Target, a DUF3889 domain-containing protein from Paenibacillus beijingensis: MLIWAVPALWAVPSISSAEPSYARFGRIAVKETIAKYGAEVVDYRYDGRFPLPDDMAEERFRLWLRKENREFGVTVHMTIVPSTNRLVSIRWESGTS

Starting binder, a 63-residue minibinder: QTLEEYINNSGFSEKQKKAFRKLVKAYRGKKSYAEIKALAEKYRGQGMSYAADEALAYIAENA

Predicted starting complex, target first:
Amino acid sequence: MLIWAVPALWAVPSISSAEPSYARFGRIAVKETIAKYGAEVVDYRYDGRFPLPDDMAEERFRLWLRKENREFGVTVHMTIVPSTNRLVSIRWESGTS
Amino acid sequence: QTLEEYINNSGFSEKQKKAFRKLVKAYRGKKSYAEIKALAEKYRGQGMSYAADEALAYIAENA
């Protein structure tokens, strides 16, 4: 627990702080997208967290997929409760940029 | 869960499996925080962002 009490946050980075804050949602996005499309995930990109009405937020990912020698993209919109990081819903949109 | 089991359950492409293994090997080989972070950023630039992020999460869980 003491790594918790690192006295000068700007002075002592640790390997655990290298973990991206969005990594948990990214793993969910990948697994749910594989289940939805039956496709291999080539890669993804985290686009950010965007505010929504009613104190909700959206975690957004772009995924590049491959199925039967065709590549295609989807955008994954994950609605969350920011105070608890609880996932409420997932929506898929055709295409990426 | 063994490293291979984690890899096989993560939905990785073959390119991403290679990147993931390289990052975990770097950590187990006692590379510094800065070196591991730099390698992860290199993989993100090569289109292996998912593997890089998952490797950092795996390392954090097993540190």
């Amino acid at each position: 627990m003491l790594i918790w009490a690192v006295p000068a946050l700007w002075a002592v980075p640790s390997i655990s702080s290298a973990e991206p804050s969005y990594a948990r949602f990214g793993r969910i996005a990948v697994k749910e997208t594989i289940a939805k499309y039956g496709a291999e995930v080539v890669d993804y990109r985290y686009d950010g967290r965007f505010p929504l009405p009613d104190d909700m937020a959206e975690e957004r990912f772009r995924l590049w997929l491959r199925k039967e020698n065709r590549e295609f993209g989807v955008t994954v919109h994950m609605t969350i409760v920011p105070s608890t990081n609880r996932l409420v819903s997932i929506r898929w949109e055709s295409g990426t940029s | 869960q063994t490293l291979e089991e984690y890899i096989n359950n993560s939905g990785f492409s073959e390119k991403q499996k290679k990147a993931f293994r390289k990052l975990v090997k770097a950590y187990r080989g006692k590379k510094s925080y800065a070196e591991i972070k730099a390698l992860a950023e290199k993989y993100r630039g090569q289109g292996m962002s998912y593997a890089a992020d998952e490797a950092l999460a795996y390392i954090a869980e097993n540190a």

The target site spans a short helix (I15 to A18) with flanking loop residues, a longer helix carrying Y22, A23, R27, V30 and K31, and a strand from E40 to R45. Every structure and binding effect here is computed, not measured. Replacements are always in the binder. Each variant is built on the best design so far and displaces it only if predicted to bind better.

## Variant 1: Q16→F

Q16, in binder helix 2, hydrogen-bonds to the backbone of target V42. Does Q16→F damage the interface?

Prediction: Yes, binding likely suffers badly, and no reliable bound arrangement emerges. Phenylalanine's ring cannot make that hydrogen bond, which may be needed to secure the target's strand.

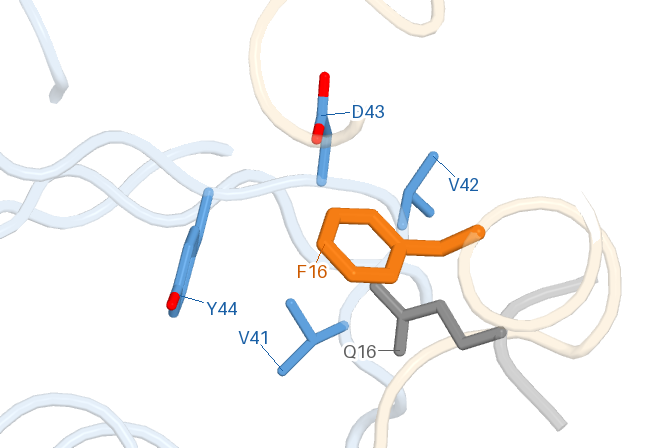
Q16→F beside target V41 to Y44, with the old side chain gray, the new one orange and target residues blue. Here and below, any dashes link polar atoms that lie close in one sampled model; the text goes by what most predictions agree on, which may be fewer bonds.

## Variant 2: S13→K

Binder loop residue S13 only grazes target E40. Would S13→K make binding worse or better?

Prediction: Much worse, with no dependable placement on the target. Lysine seems a natural partner for glutamate, so charge does not explain this; its length may suit the loop poorly.

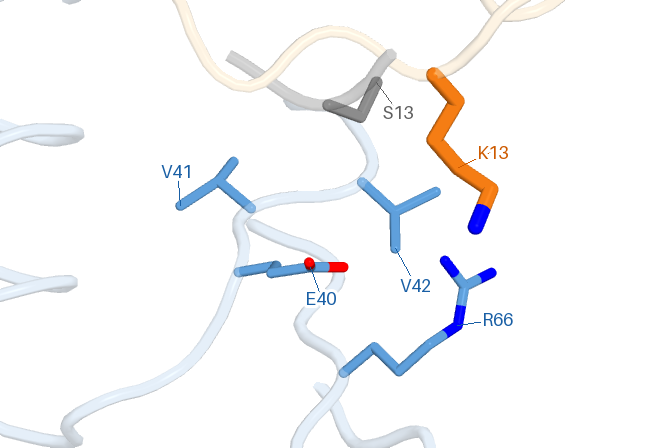
S13→K near target E40, V41, V42 and R66.

## Variant 3: Q16→G

Q16→G removes the side chain that bonds to target V42's backbone. Should we worry?

Prediction: Yes, binding is expected to worsen sharply, and the docking becomes uncertain. Both a large ring and no side chain fare poorly, suggesting that glutamine's amide matters. Glycine may also loosen the helix.

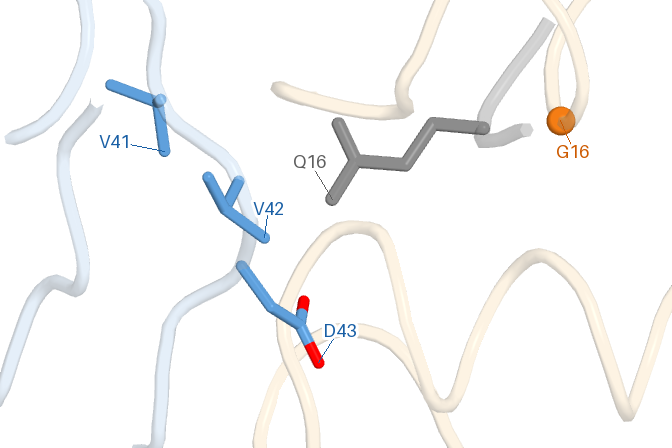
Q16→G, overlaid on the earlier design's pose, with target V41, V42 and D43.

## Variant 4: A57→N

A57, in binder helix 4, rests against target E19. True or false: A57→N would outperform the best design so far.

Prediction: False, it would fall far behind. No trustworthy complex is modelled, so the contacts offer no explanation.

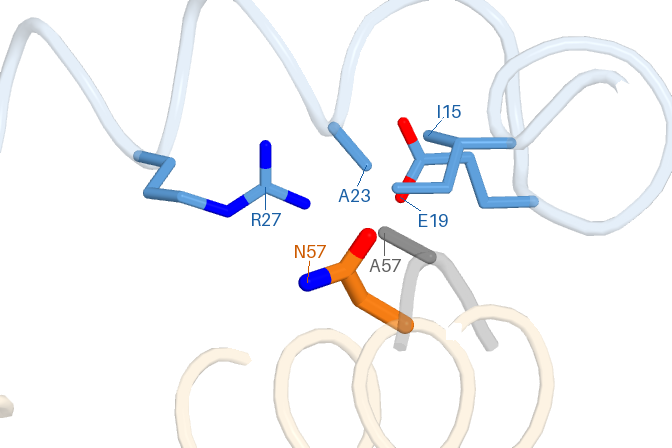
A57→N with target I15, E19, A23 and R27.

## Variant 5: N9→D

N9, in binder helix 1, lightly brushes target K31. With N9→D, does binding drop?

Prediction: No, it climbs steeply. D9 forms salt bridges with target R27 and K31 and hydrogen-bonds to both through its backbone, while binder Y50 gains contact with R27. Closer engagement of this basic patch probably helps, though the share owed to charge is unclear. D9 is carried forward.

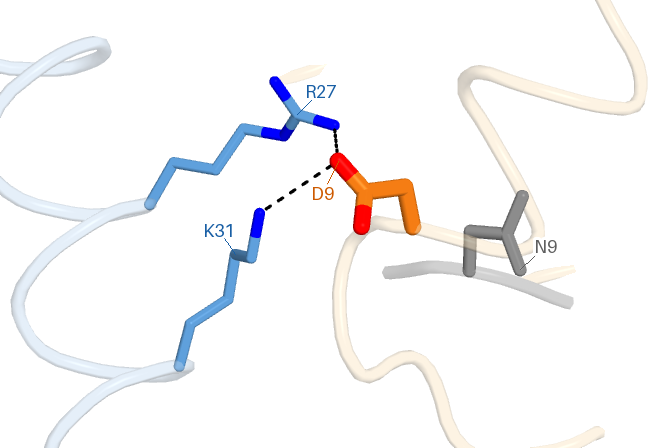
N9→D facing target R27 and K31.

## Variant 6: A57→P

A57 still lies against target E19. Does A57→P give a stronger binder or a weaker one?

Prediction: A much weaker one, without a convincing bound position. Proline lacks the backbone NH that a helix needs and probably distorts helix 4, which supplies much of the interface.

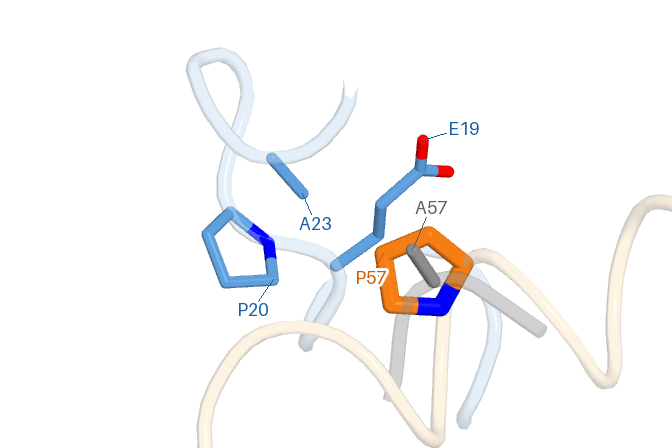
A57→P, overlaid on the earlier design's pose, with target E19, P20 and A23.

## Variant 7: S13→N

Binder S13 remains at the fringe of target E40. Does S13→N harm the interface?

Prediction: No, it likely benefits binding. N13 lies against E40 and hydrogen-bonds to it, although binder E61 now sits near the like-charged target E19. Asparagine seems to reach farther than serine without lysine's excess length. N13 is kept.

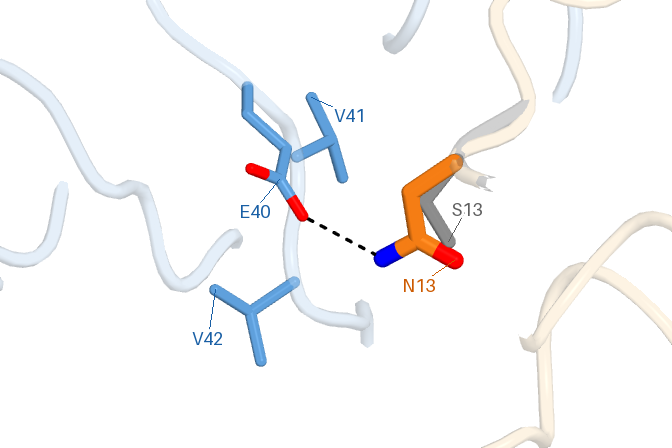
S13→N beside target E40, V41 and V42.

## Variant 8: S49→Y and D53→Y

In binder helix 4, S49 hydrogen-bonds to target D43 and touches Y44. D53 nestles against target P20, Y22 and Y44, bonding to both tyrosines. Would S49→Y with D53→Y make binding worse or better?

Prediction: Far worse, with no credible docking. The rings may crowd the site or disrupt its hydrogen bonds, but neither replacement can be blamed individually.

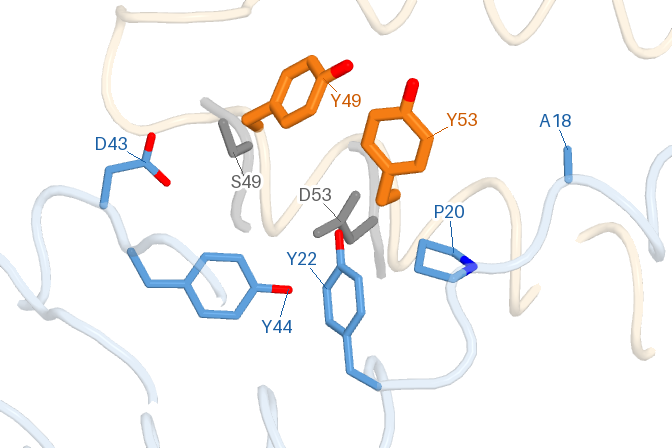
S49→Y and D53→Y, overlaid on the earlier design's pose, with target P20, Y22, D43 and Y44.

## Variant 9: D9→N

Binder D9 now makes salt bridges to target R27 and K31 and a backbone hydrogen bond to K31. Should we fear that reverting it, D9→N, will wreck binding?

Prediction: No, it seems to leave binding about the same. The salt bridges vanish, but N9's backbone bonds to both residues. With N13 present, the charge appears dispensable. D9 stays.

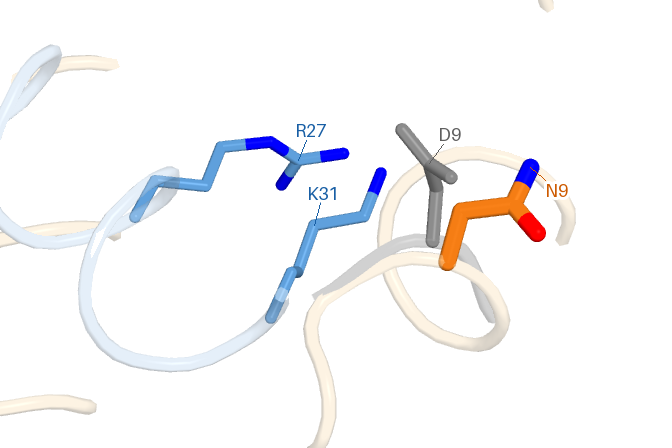
D9→N with target R27 and K31.

## Variant 10: S49→H and E54→Q

Binder S49 bonds to target D43 and touches Y44, while E54, also in helix 4, lies against target R27. True or false: S49→H with E54→Q would outperform the best design so far.

Prediction: True, it would. H49 keeps the D43 bonds and spreads across target D43, Y44 and R45. Q54 retains R27 and adds a hydrogen bond to target A23's backbone. Elsewhere, binder D9 regains its backbone bond to R27, and binder Y27 leaves target I15. Either new side chain could account for the gain, and both are carried forward.

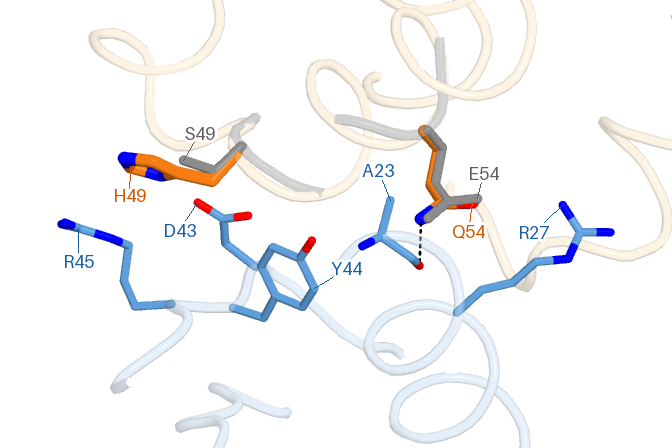
S49→H and E54→Q with target A23, R27, D43, Y44 and R45.

## Variant 11: R44→L and Y50→M

Binder R44, in helix 3, skims target P20. Y50, in helix 4, presses on target R27, V30 and Y44, its backbone bonding to D43. With R44→L and Y50→M, does binding drop?

Prediction: Yes, it drops heavily, and the binder shifts. L44 has no lasting target contact. M50 trades R27 for target V41, and binder H49's side chain loses D43, though Q54 gains a bond to target Y44. Losing the ring is a plausible cause, but the replacements are not tested separately.

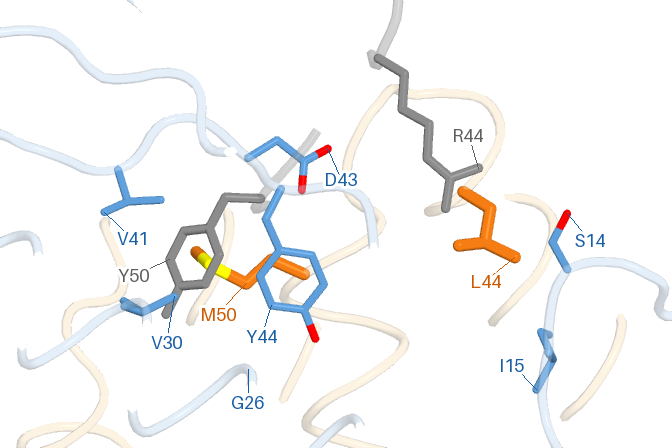
R44→L and Y50→M with target I15, V30, V41, D43 and Y44.

## Variant 12: H49→W and A57→N

Binder H49 covers target D43 to R45, and A57 touches target E19. Does H49→W with A57→N give a stronger binder or a weaker one?

Prediction: Neither; it binds about equivalently. W49 keeps Y44, R45 and the backbone bond to D43 but loses the side-chain bond. N57 meets target A23, and binder D9 and S10 each lose a hydrogen bond to R27. Asparagine at 57, so costly earlier, appears tolerable in this changed setting. Neither replacement is kept.

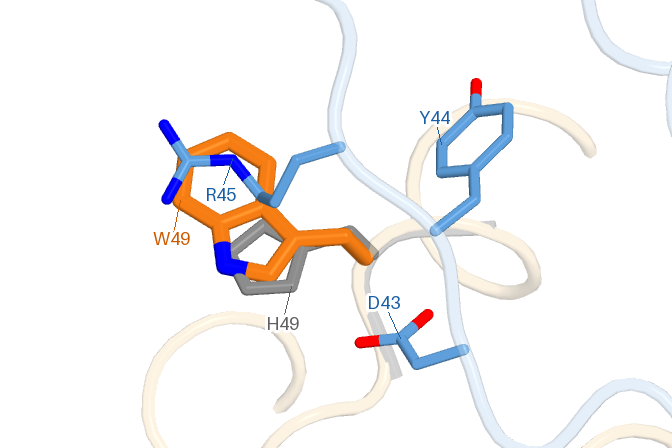
H49→W with target D43, Y44 and R45.

## Variant 13: Y33→F

Y33, in binder helix 3, sits against target I15 and A18 and hydrogen-bonds to S17 and the A18 backbone. Does Y33→F damage the interface?

Prediction: No, binding likely holds. F33 loses the hydrogen bonds and settles against target P13, S14 and I15, suggesting that ring packing can suffice. Y33 stays.

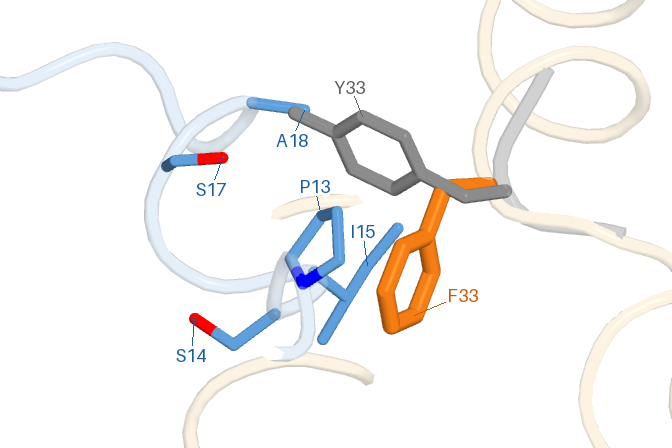
Y33→F beside target P13, S14, I15, S17 and A18.

## Variant 14: S10→N

Binder loop residue S10 hydrogen-bonds to target R27. Would S10→N make binding worse or better?

Prediction: Neither, to any clear degree. N10 keeps the bond and lies against R27, while binder Y6 loses its packing there. The changes may cancel, and S10 is retained.

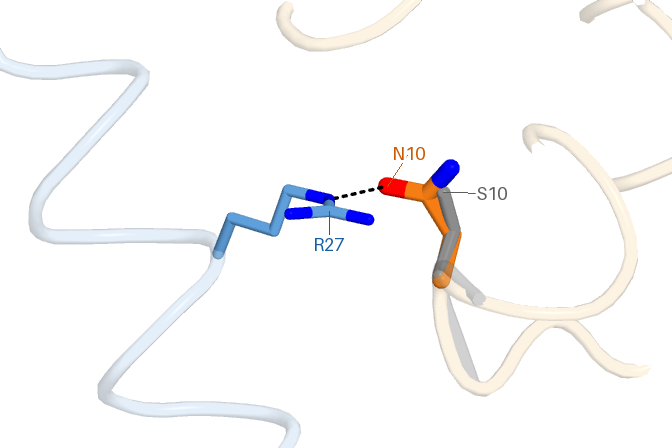
S10→N next to target R27.

## Variant 15: Q16→G and Y50→F

Binder Q16 now bonds to the backbones of target V41 and V42. Y50 contacts target R27, V30, Y44 and, through its backbone, D43. Is Q16→G with Y50→F cause for worry?

Prediction: Yes, binding is expected to weaken greatly. G16 loses touch with the target. F50 keeps its packing, but binder positions 48 to 50 all lose their hydrogen bonds to D43. Q16→G was already damaging alone, so it may explain the loss, leaving Y50→F's effect unknown.

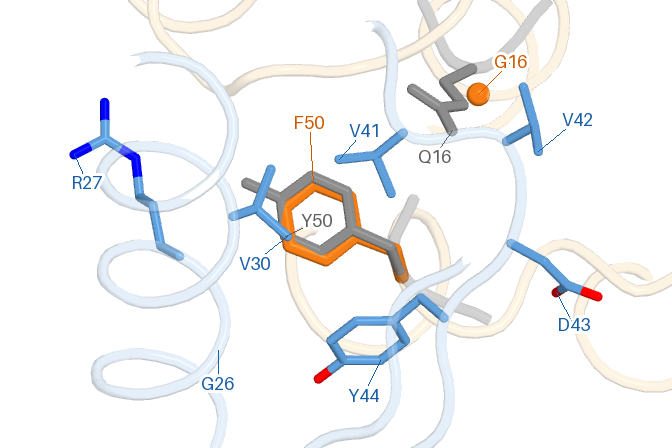
Q16→G and Y50→F with target R27, V30 and V41 to Y44.

## Variant 16: Y33→F and G45→K

Binder Y33 contacts target I15, S17 and A18, while G45, also in helix 3, has no consistent target partner. True or false: Y33→F with G45→K would outperform the best design so far.

Prediction: False, the two would roughly tie. F33 rests on target P13, S14, I15 and A18, and K45 finds no partner either. Since Y33→F alone also ties, the lysine seems to matter little. Neither is adopted.

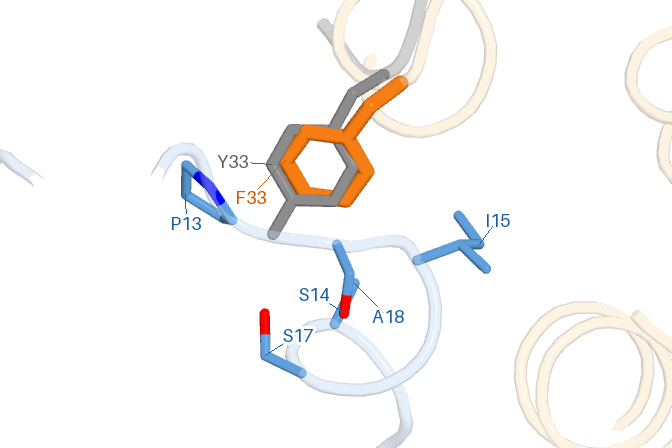
Y33→F with target P13, S14, I15, S17 and A18.

## Variant 17: L56→M and A63→S

L56, in binder helix 4, leans on target P20, and the terminal A63 grazes target I15. With L56→M and A63→S, does binding drop?

Prediction: No, it holds about steady. M56 only brushes target E19 and P20, and S63 stays marginal at I15. These positions appear to tolerate conservative changes, though neither replacement is kept.

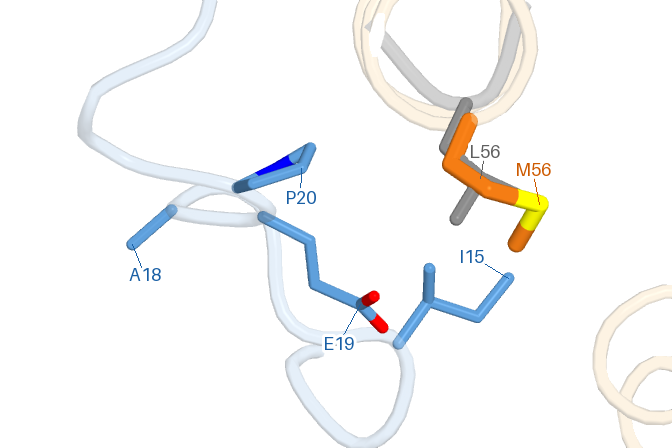
L56→M with target I15, A18, E19 and P20.

## Variant 18: D53→L

Binder D53 fits against target P20, Y22 and Y44 and hydrogen-bonds to both tyrosines. Does D53→L give a stronger binder or a weaker one?

Prediction: A far weaker one. L53 still touches the tyrosines but cannot bond to their hydroxyls. Binder D9 and S10 also lose hydrogen bonds to target R27, and H49 loses one to D43. Leucine is similar in shape to aspartate, so the missing polar group is the likely cause.

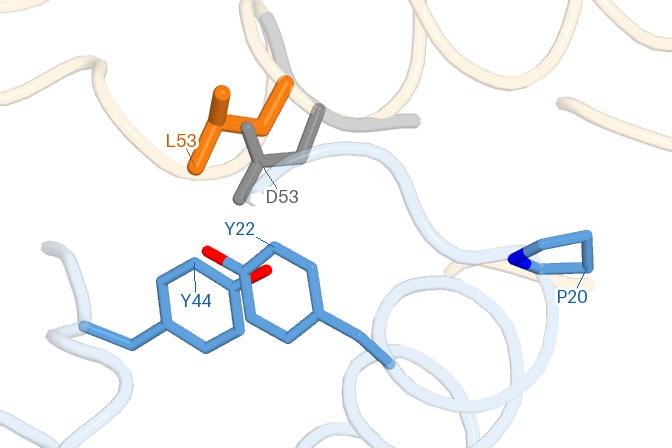
D53→L with target P20, Y22 and Y44.

## What this target wants

The best design overall is variant 10, which carries N9→D, S13→N, S49→H and E54→Q and is predicted to bind far better than the start: QTLEEYINDSGFNEKQKKAFRKLVKAYRGKKSYAEIKALAEKYRGQGMHYAADQALAYIAENA

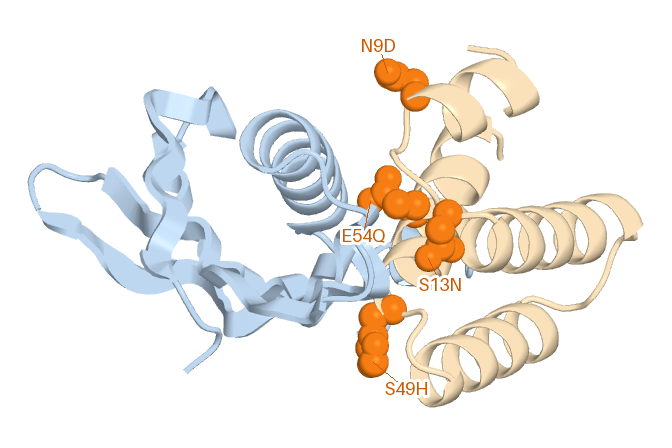
The final complex, with the target pale blue, the binder pale orange and side chains that differ from the start as orange spheres.

The predictions favor well-placed polar groups: glutamine at binder position 16 for the backbone of target V41 and V42, aspartate at 53 for target Y22 and Y44, and asparagine at 13 for target E40. Aspartate at 9 suits target R27 and K31, although asparagine does as well once N13 is present.

Binder positions 48 to 50 hold target D43 through their backbone. Histidine at 49 and glutamine at 54 are favored as a pair, and tyrosine remains the safest choice at 50, against target R27, V30 and Y44. Either tyrosine or phenylalanine at 33 can cover target I15, while 10, 45, 56 and 63 show some latitude.

The predictions argue against phenylalanine or glycine at 16, lysine at 13, leucine at 53, paired tyrosines at 49 and 53, and proline at 57. Asparagine at 57 is a risk that appears to depend on the surrounding design.